Designing a minibinder against the DNA polymerase III gamma/tau C-terminal domain

One phenylalanine stood out in this site: in the starting model, side chains from three binder helices gathered around its ring. It belonged to the target, a DNA polymerase III subunit gamma/tau C-terminal domain-containing protein from Candidatus Erwinia haradaeae.

The target sequence, possibly a single domain of that protein: MTRDIHKYKDISNPEFVLKIIEESWKRDTWSADLDRLNIPDVGYQLALHSWREVTTRGFCLHIHSIHSHFNTPQAYQALYNSLTKAKTVPLKLIVLEDDKFSILTPLDWRYKIYEEKLVAARKSVFNDTNIQTLCHFFDASVEENSIWPT

The starting minibinder, 91 residues long: MTNLEKAQIAQKAFEELVPGENSPKVRRVRELFDQLVYWYGIAENGGATPAVRERIKQLLAEGKSLFLQIVEEIIEAKVMRWGENPEEMNQ

Predicted structure:
Amino acid sequence: MTRDIHKYKDISNPEFVLKIIEESWKRDTWSADLDRLNIPDVGYQLALHSWREVTTRGFCLHIHSIHSHFNTPQAYQALYNSLTKAKTVPLKLIVLEDDKFSILTPLDWRYKIYEEKLVAARKSVFNDTNIQTLCHFFDASVEENSIWPT
Amino acid sequence: MTNLEKAQIAQKAFEELVPGENSPKVRRVRELFDQLVYWYGIAENGGATPAVRERIKQLLAEGKSLFLQIVEEIIEAKVMRWGENPEEMNQ
């Protein structure tokens, strides 16, 4: 978990990262299921980088080709064992390389939620009256001073 | 409204934005506003020489750059406060 926060510039607060992950559970059931299970690290990385398709007999995980290095027999087995312990019936688990980017993996959800919070914070800041006064001053004053006769 | 009066209003808005903060960027912007008020006073009382105009232009450019950097720091701080107290960000 903490390794993923190093991809975000200037994010060093573990409580902040945990809040992003907790929000992802509300947005994506695979993200919630993933973090509910006690999955060994190698299987966790495979799942984190895959989006889940629920099938009648189990799951099909779709991993982008750029992340195919997480799809190892060891990662598969660790993930399969963890998923099977949570079910009373046999689980059919298939992992496919799939470059469809419109469906978000649990990791993609964490990035998206962070970006949403940045956008909301930026909107809130630029609604501040003092910020607006300063923006207007600098934009207007730079423009006016560029047209002074020399 | 004169450029001097506009600068004084902006100076007050900046102090209200970051009251009591003493970071190097904030201190420099305060200095830039003091200088802007001084040079706009000179310029608007018959002293708008090319040198004074260039000085004002330089102060505005540096001030805008530092102000935008401070804005980005405020945005980042607001995101981090959400992680500590989500209710505050929604207000």

That ring was Phe137, which formed a hydrophobic patch on the target with Ile131, Leu134 and Phe138. The binder's long helix 3 crossed this patch and continued past target Val125 and Arg122 to Lys117 and Phe16. Each step applied mutations to the incumbent, the best design up to that point. All structures and changes in binding described here were computed, not measured.

1. With A10Y/F67M, the binder was predicted to bind the target less strongly. In helix 1, Tyr10 kept the alanine's contact with target Phe137 and added Thr133. In helix 3, Phe67 had lain against target Ile131, Leu134, Cys135 and Phe138, whereas methionine reached only Leu134 and Phe138. A flexible chain may have covered this patch less well than a ring, although the bulky tyrosine could equally have been responsible. The starting design remained the incumbent.

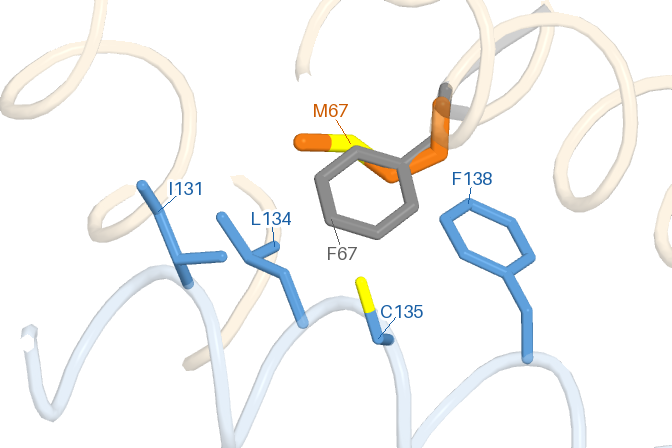
F67M beside target Ile131, Leu134, Cys135 and Phe138, with the old side chain gray, the new one orange and target residues blue. Each close-up shows one of several predicted models, with close polar atoms joined by dashes; the text follows the consensus of the predictions, so the two can differ.

2. On this prediction, K6V/F14L would make binding about the same. Binder Val6 stayed against target Phe137 but could not form the lysine's salt bridge to Glu144. Leu14, also in helix 1, met target Leu134 as the phenylalanine had. Retaining nonpolar contact seemed to suffice, and the incumbent stood.

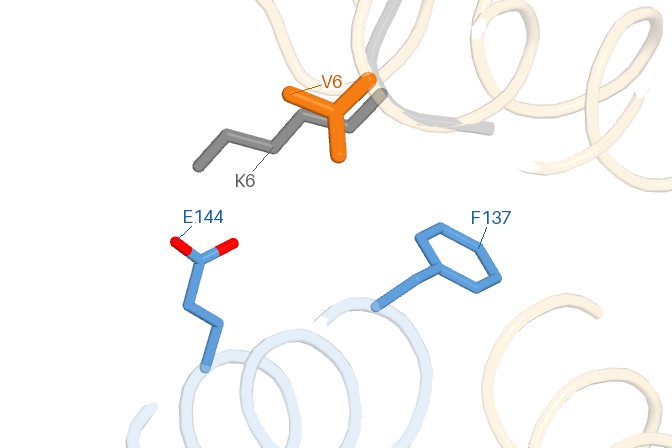
K6V with target Phe137 and Glu144.

3. If A7L/I74K was made, binding was expected to be comparable. Binder Leu7 met target Phe137 as alanine had, but binder Lys6, Phe33 and Leu36 lost that ring. Lys74 only grazed target Val125, where isoleucine had rested. New contacts with target Trp148 may have offset these losses. Neither mutation was kept.

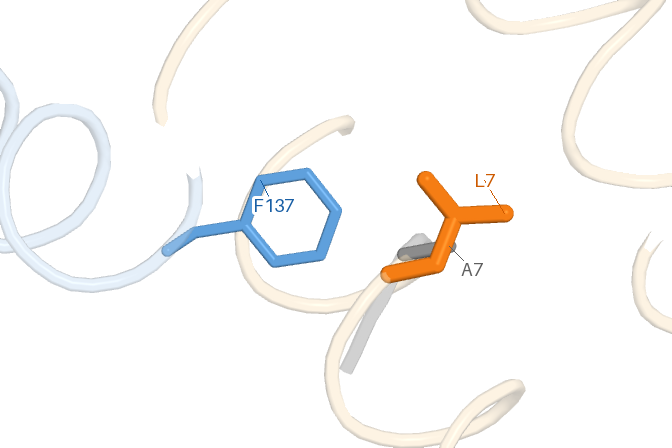
A7L next to target Phe137.

4. Mutated by R53K/E76Q, the binder was predicted to bind about as strongly. Lys53, early in helix 3, gave up the arginine's contact with target Trp148. Further along, Gln76 removed a negative charge close to target Asp10 and brushed Tyr114 and Leu118. Any relief of repulsion brought no net gain, so the incumbent was unchanged.

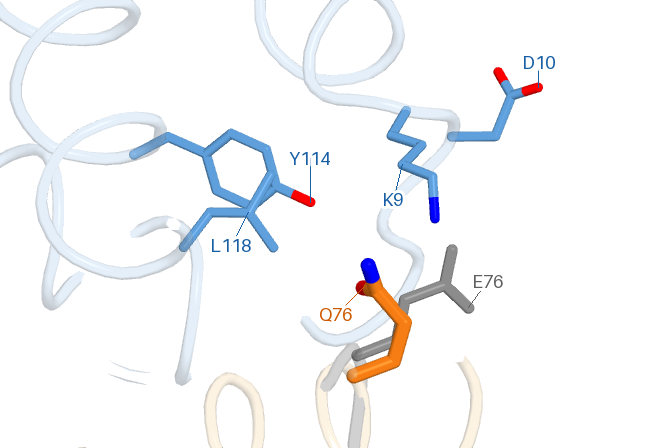
E76Q among target Lys9, Asp10, Tyr114 and Leu118.

5. By the prediction, L17Y/E72I/I75R would make binding much weaker. Binder Ile72 met target Ile147 but lost the glutamate's salt bridge to Arg122. Binder Arg75 placed a positive charge beside that same arginine and lost the isoleucine's contact with target Val125. Tyr17 kept target Ile131 and added Asp128. Exchanging attraction for repulsion was a plausible cause, though no mutation was tested alone. All were discarded.

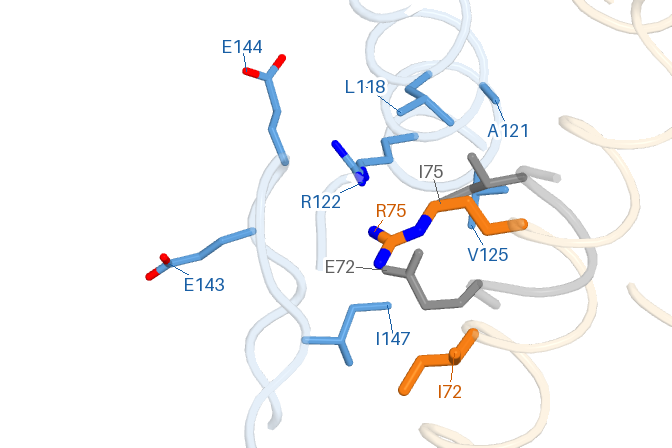
I75R and E72I with target residues including Ala121, Arg122, Val125 and Ile147.

6. If A61E/G83A/E84M was made, predicted binding was better. At the end of helix 3, Gly83 and Glu84 had scarcely reached the target; now Ala83 sat against target Phe16 and Lys117, and Met84 against Glu15 and Phe16. Binder Glu61 lightly approached target Val142 and Asn145, where alanine had made no lasting contact. Added nonpolar cover for Phe16 and alanine's preference for helices may both have helped. All three mutations entered the new incumbent.

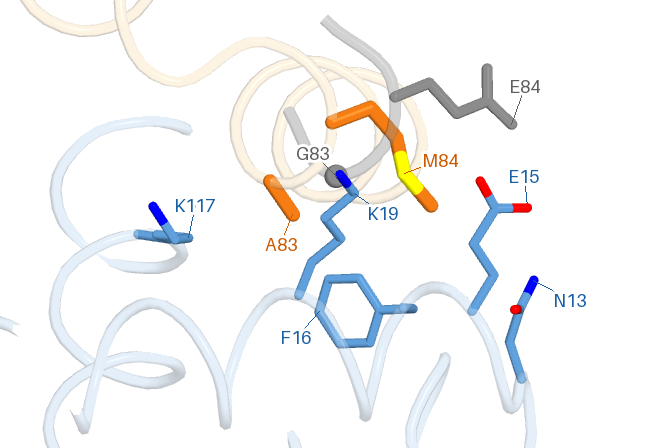
G83A and E84M near target Asn13, Glu15, Phe16, Lys19 and Lys117.

7. With I75M/V79W/W82D, the binder was expected to bind far less strongly. Met75 preserved contact with target Arg122 and Val125, but Trp79, despite its size, lost the valine's contacts with target Tyr114 and Leu118. Binder Trp82 had covered target Ala120, Ala121 and Ser124, while Asp82 held nothing steadily. A short, charged side chain probably suited that largely nonpolar surface poorly, although its share of the loss was unresolved. The step 6 design remained the incumbent.

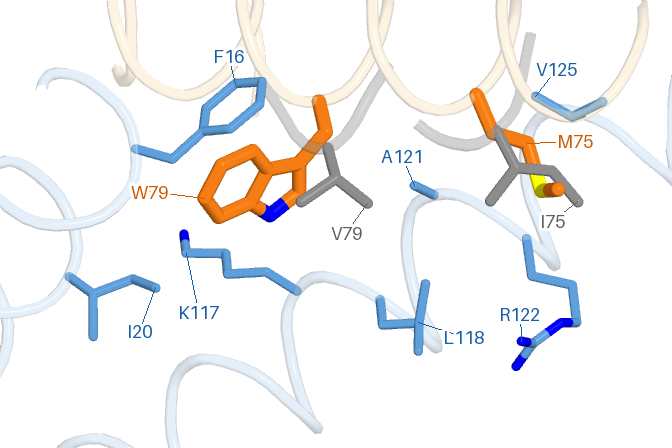
V79W and I75M with target residues including Phe16, Lys117, Leu118, Arg122 and Val125.

8. On this prediction, R53I/K78D would make binding weaker. Binder Ile53 retained contact with target Trp148. Lys78 had stretched over target Ala121, Ser124 and Val125 and hydrogen-bonded to Ser124; aspartate merely skimmed Ala121 and Val125. Lysine offers a long hydrocarbon stem with a polar tip, and losing that reach may have mattered. The pair was rejected.

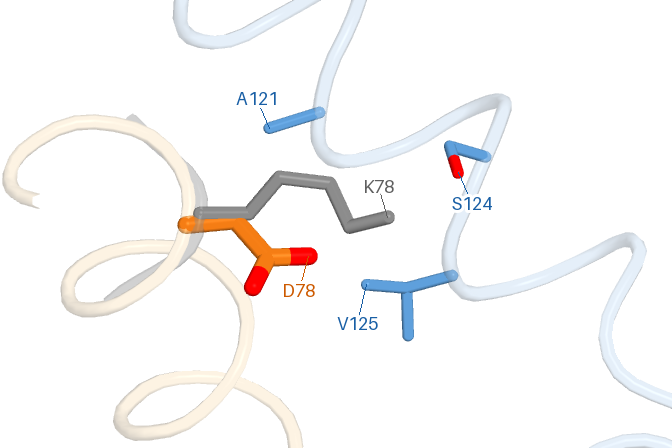
K78D opposite target Ala121, Ser124 and Val125.

9. If F67H/A83S was made, modelled binding was comparable. Binder His67 lost target Ile131 but kept Leu134, Cys135 and Phe138, and Ser83 kept target Phe16 while losing Lys117. Read alongside step 1, this suggested that a flat ring at position 67 mattered more than hydrophobicity alone. The incumbent stayed.

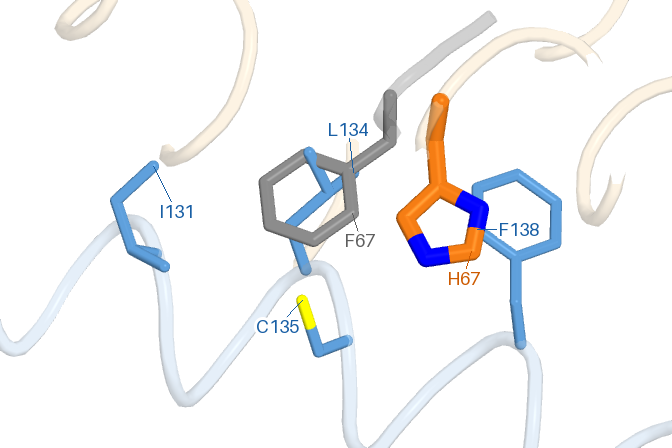
F67H among target Ile131, Leu134, Cys135 and Phe138.

10. Carrying A7L/G63I/K64L, the binder was predicted to bind about as strongly. Ile63 settled against target Phe138, which glycine had hardly reached. Leu64 kept that ring but lost the lysine's contact with target Val142 and salt bridge to Asp139. Leu7 again met target Phe137 while binder Lys6 and Phe33 lost it, suggesting competition for one surface. Nothing was carried forward.

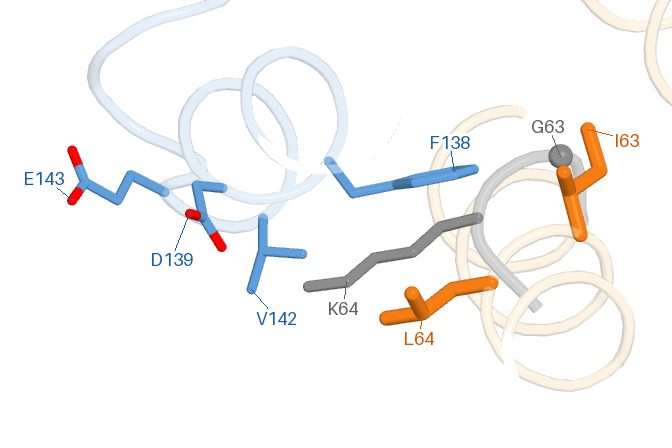
K64L and G63I with target Phe138, Asp139, Val142 and Glu143.

11. According to the prediction, M80S/A83G/M84Y would make binding weaker. Binder Met80, Ala83 and Met84 had all rested on target Phe16. Ser80 and Gly83 now made only glancing contact, and Tyr84 held just target Glu15. As in step 6, covering Phe16 appeared useful, though no single position could be given the credit. The incumbent was retained.

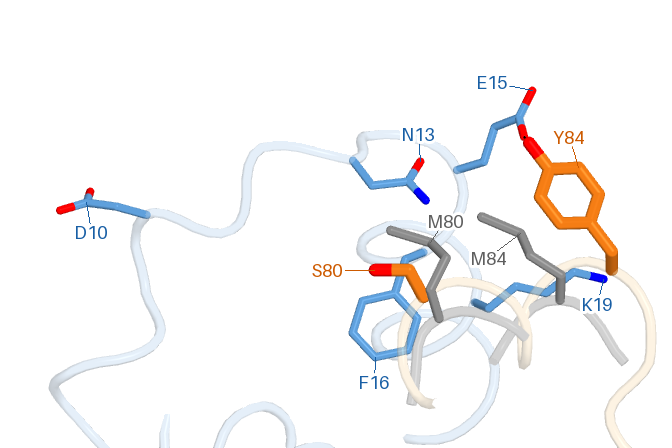
M80S and M84Y near target Asp10, Asn13, Glu15, Phe16 and Lys19.

12. If K6R/E72Y/K78Y was made, binding was expected to be far poorer. Binder Arg6 still met target Phe137, and position 72 had no stable contact in either model. Tyr78 lost target Val125 but kept Ala121 and the hydrogen bond to Ser124. The binder also shifted on the target, and its Trp82 left target Ala120 and Ala121. The mutated residues' own contacts did not explain so large a loss. The set was dropped.

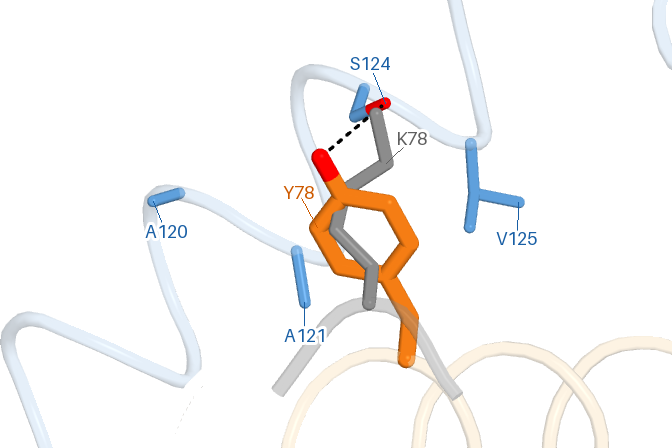
K78Y beside target Ala120, Ala121, Ser124 and Val125.

13. With F33Y/E76R, the binder was computed to bind about as strongly. In helix 2, Tyr33 kept the phenylalanine's contacts with target Leu134, Phe137 and Phe138. Arg76, replacing a glutamate with no steady partner, formed a salt bridge to target Asp10 and a hydrogen bond to Tyr114. It also lay near target Arg122, whose like charge may have cancelled the benefit. The incumbent held.

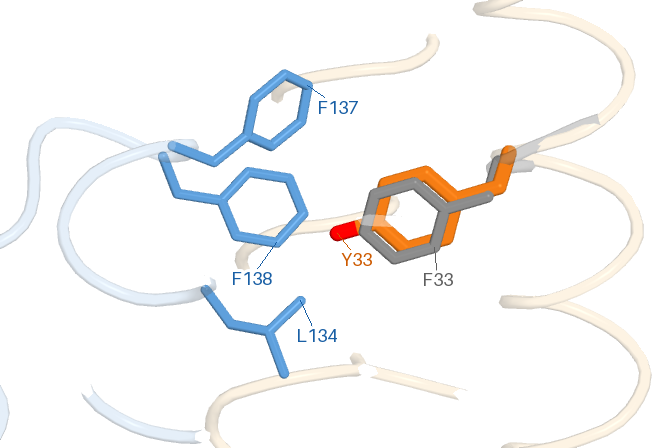
F33Y with target Leu134, Phe137 and Phe138.

14. On this prediction, L60A/W82Y would make binding stronger. Binder Ala60 kept target Ser141 but gave up the leucine's contacts with Phe137 and Phe138. Binder Tyr40, in helix 2, now met target Phe137 and hydrogen-bonded to Ser141 and Asn145, perhaps because alanine left it room. Tyr82 covered target Ala120 and Ala121 as tryptophan had, exchanging Ser124 for Lys117. Either mutation could have driven the gain, and both joined the incumbent.

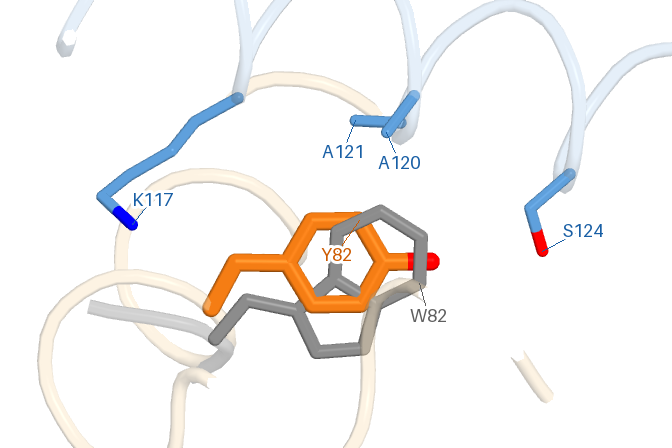
W82Y against target Lys117, Ala120, Ala121 and Ser124.

15. If N3D/A13Q/E16D was made, predicted binding was comparable. In helix 1, Asp3 put a like charge near target Glu144, which asparagine had only brushed. Gln13 retained the alanine's contacts with target Asn130, Thr133 and Leu134, while the shorter Asp16 lost the glutamate's hydrogen bond to Asn130. This part of the binder seemed tolerant, and the step 14 design remained the incumbent.

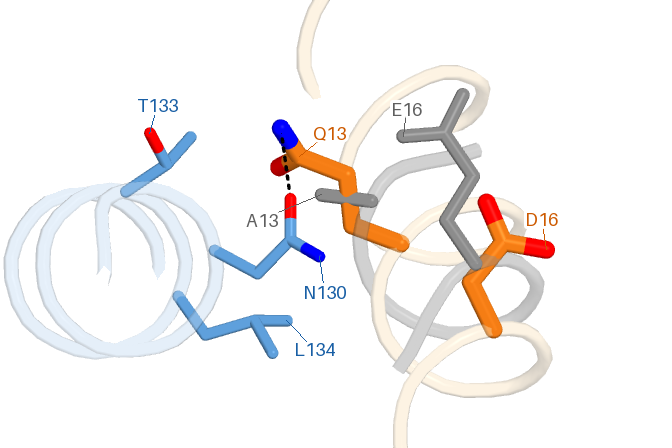
A13Q and E16D with target Asn130, Thr133 and Leu134.

16. Mutated by A60F/K64M/V79L, the binder was expected to bind about as strongly. Phe60 traded target Ser141 for Phe137 and Phe138, while binder Tyr40 lost Phe137 and its hydrogen bond to Ser141. Met64 kept target Phe138 without the salt bridge to Asp139, and Leu79 added target Asp10 to the valine's contacts. Gains and losses apparently balanced, and the mutations were not adopted.

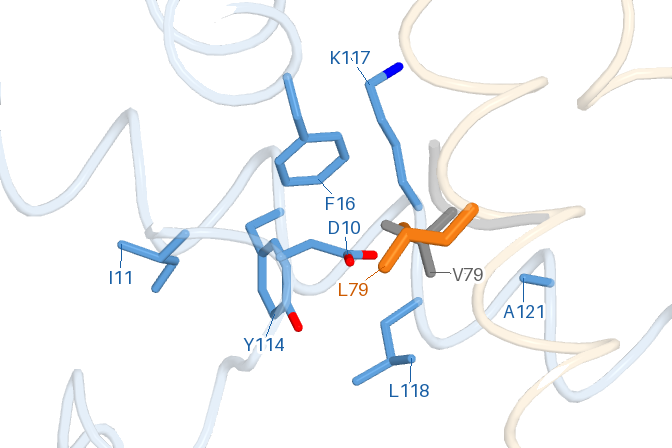
V79L among target residues including Asp10, Phe16, Tyr114, Lys117 and Leu118.

The best design overall came from step 14 and carried L60A/A61E/W82Y/G83A/E84M. It was predicted to bind far better than the starting design, and its interface was modelled with confidence.

Its sequence: MTNLEKAQIAQKAFEELVPGENSPKVRRVRELFDQLVYWYGIAENGGATPAVRERIKQLAEEGKSLFLQIVEEIIEAKVMRYAMNPEEMNQ

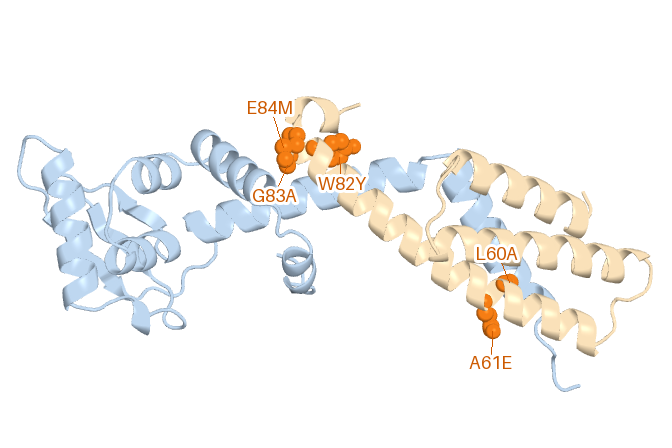
The whole final complex, with the target pale blue, the binder pale orange and side chains that differ from the start as orange spheres.

Around the target's Leu134, Phe137 and Phe138, the predictions favored a hydrophobic face with rings at binder positions 33 and 67, where tyrosine and histidine, respectively, were tolerated in place of phenylalanine. The best design paired a small residue at position 60 with Tyr40, which reached target Phe137, Ser141 and Asn145. Extra bulk at binder positions 7, 60 or 63 brought no net gain, and the salt bridges from binder Lys6 and Lys64 appeared dispensable in the combinations tried.

Further along helix 3, the predictions favored designs with glutamate at 72 and a nonpolar chain at 75 beside target Arg122, lysine at 78 across target Ser124 and Val125, an aliphatic residue at 79, and an aromatic one at 82 over target Ala120 and Ala121. They also favored methionines at 80 and 84 and a small side chain at 83, near target Phe16. The changes to avoid, each seen only alongside other mutations, were methionine at 67, tyrosine at 10, positive charge at 75, aspartate or tyrosine at 78, tryptophan at 79, aspartate at 82, and stripping away the cover over target Phe16.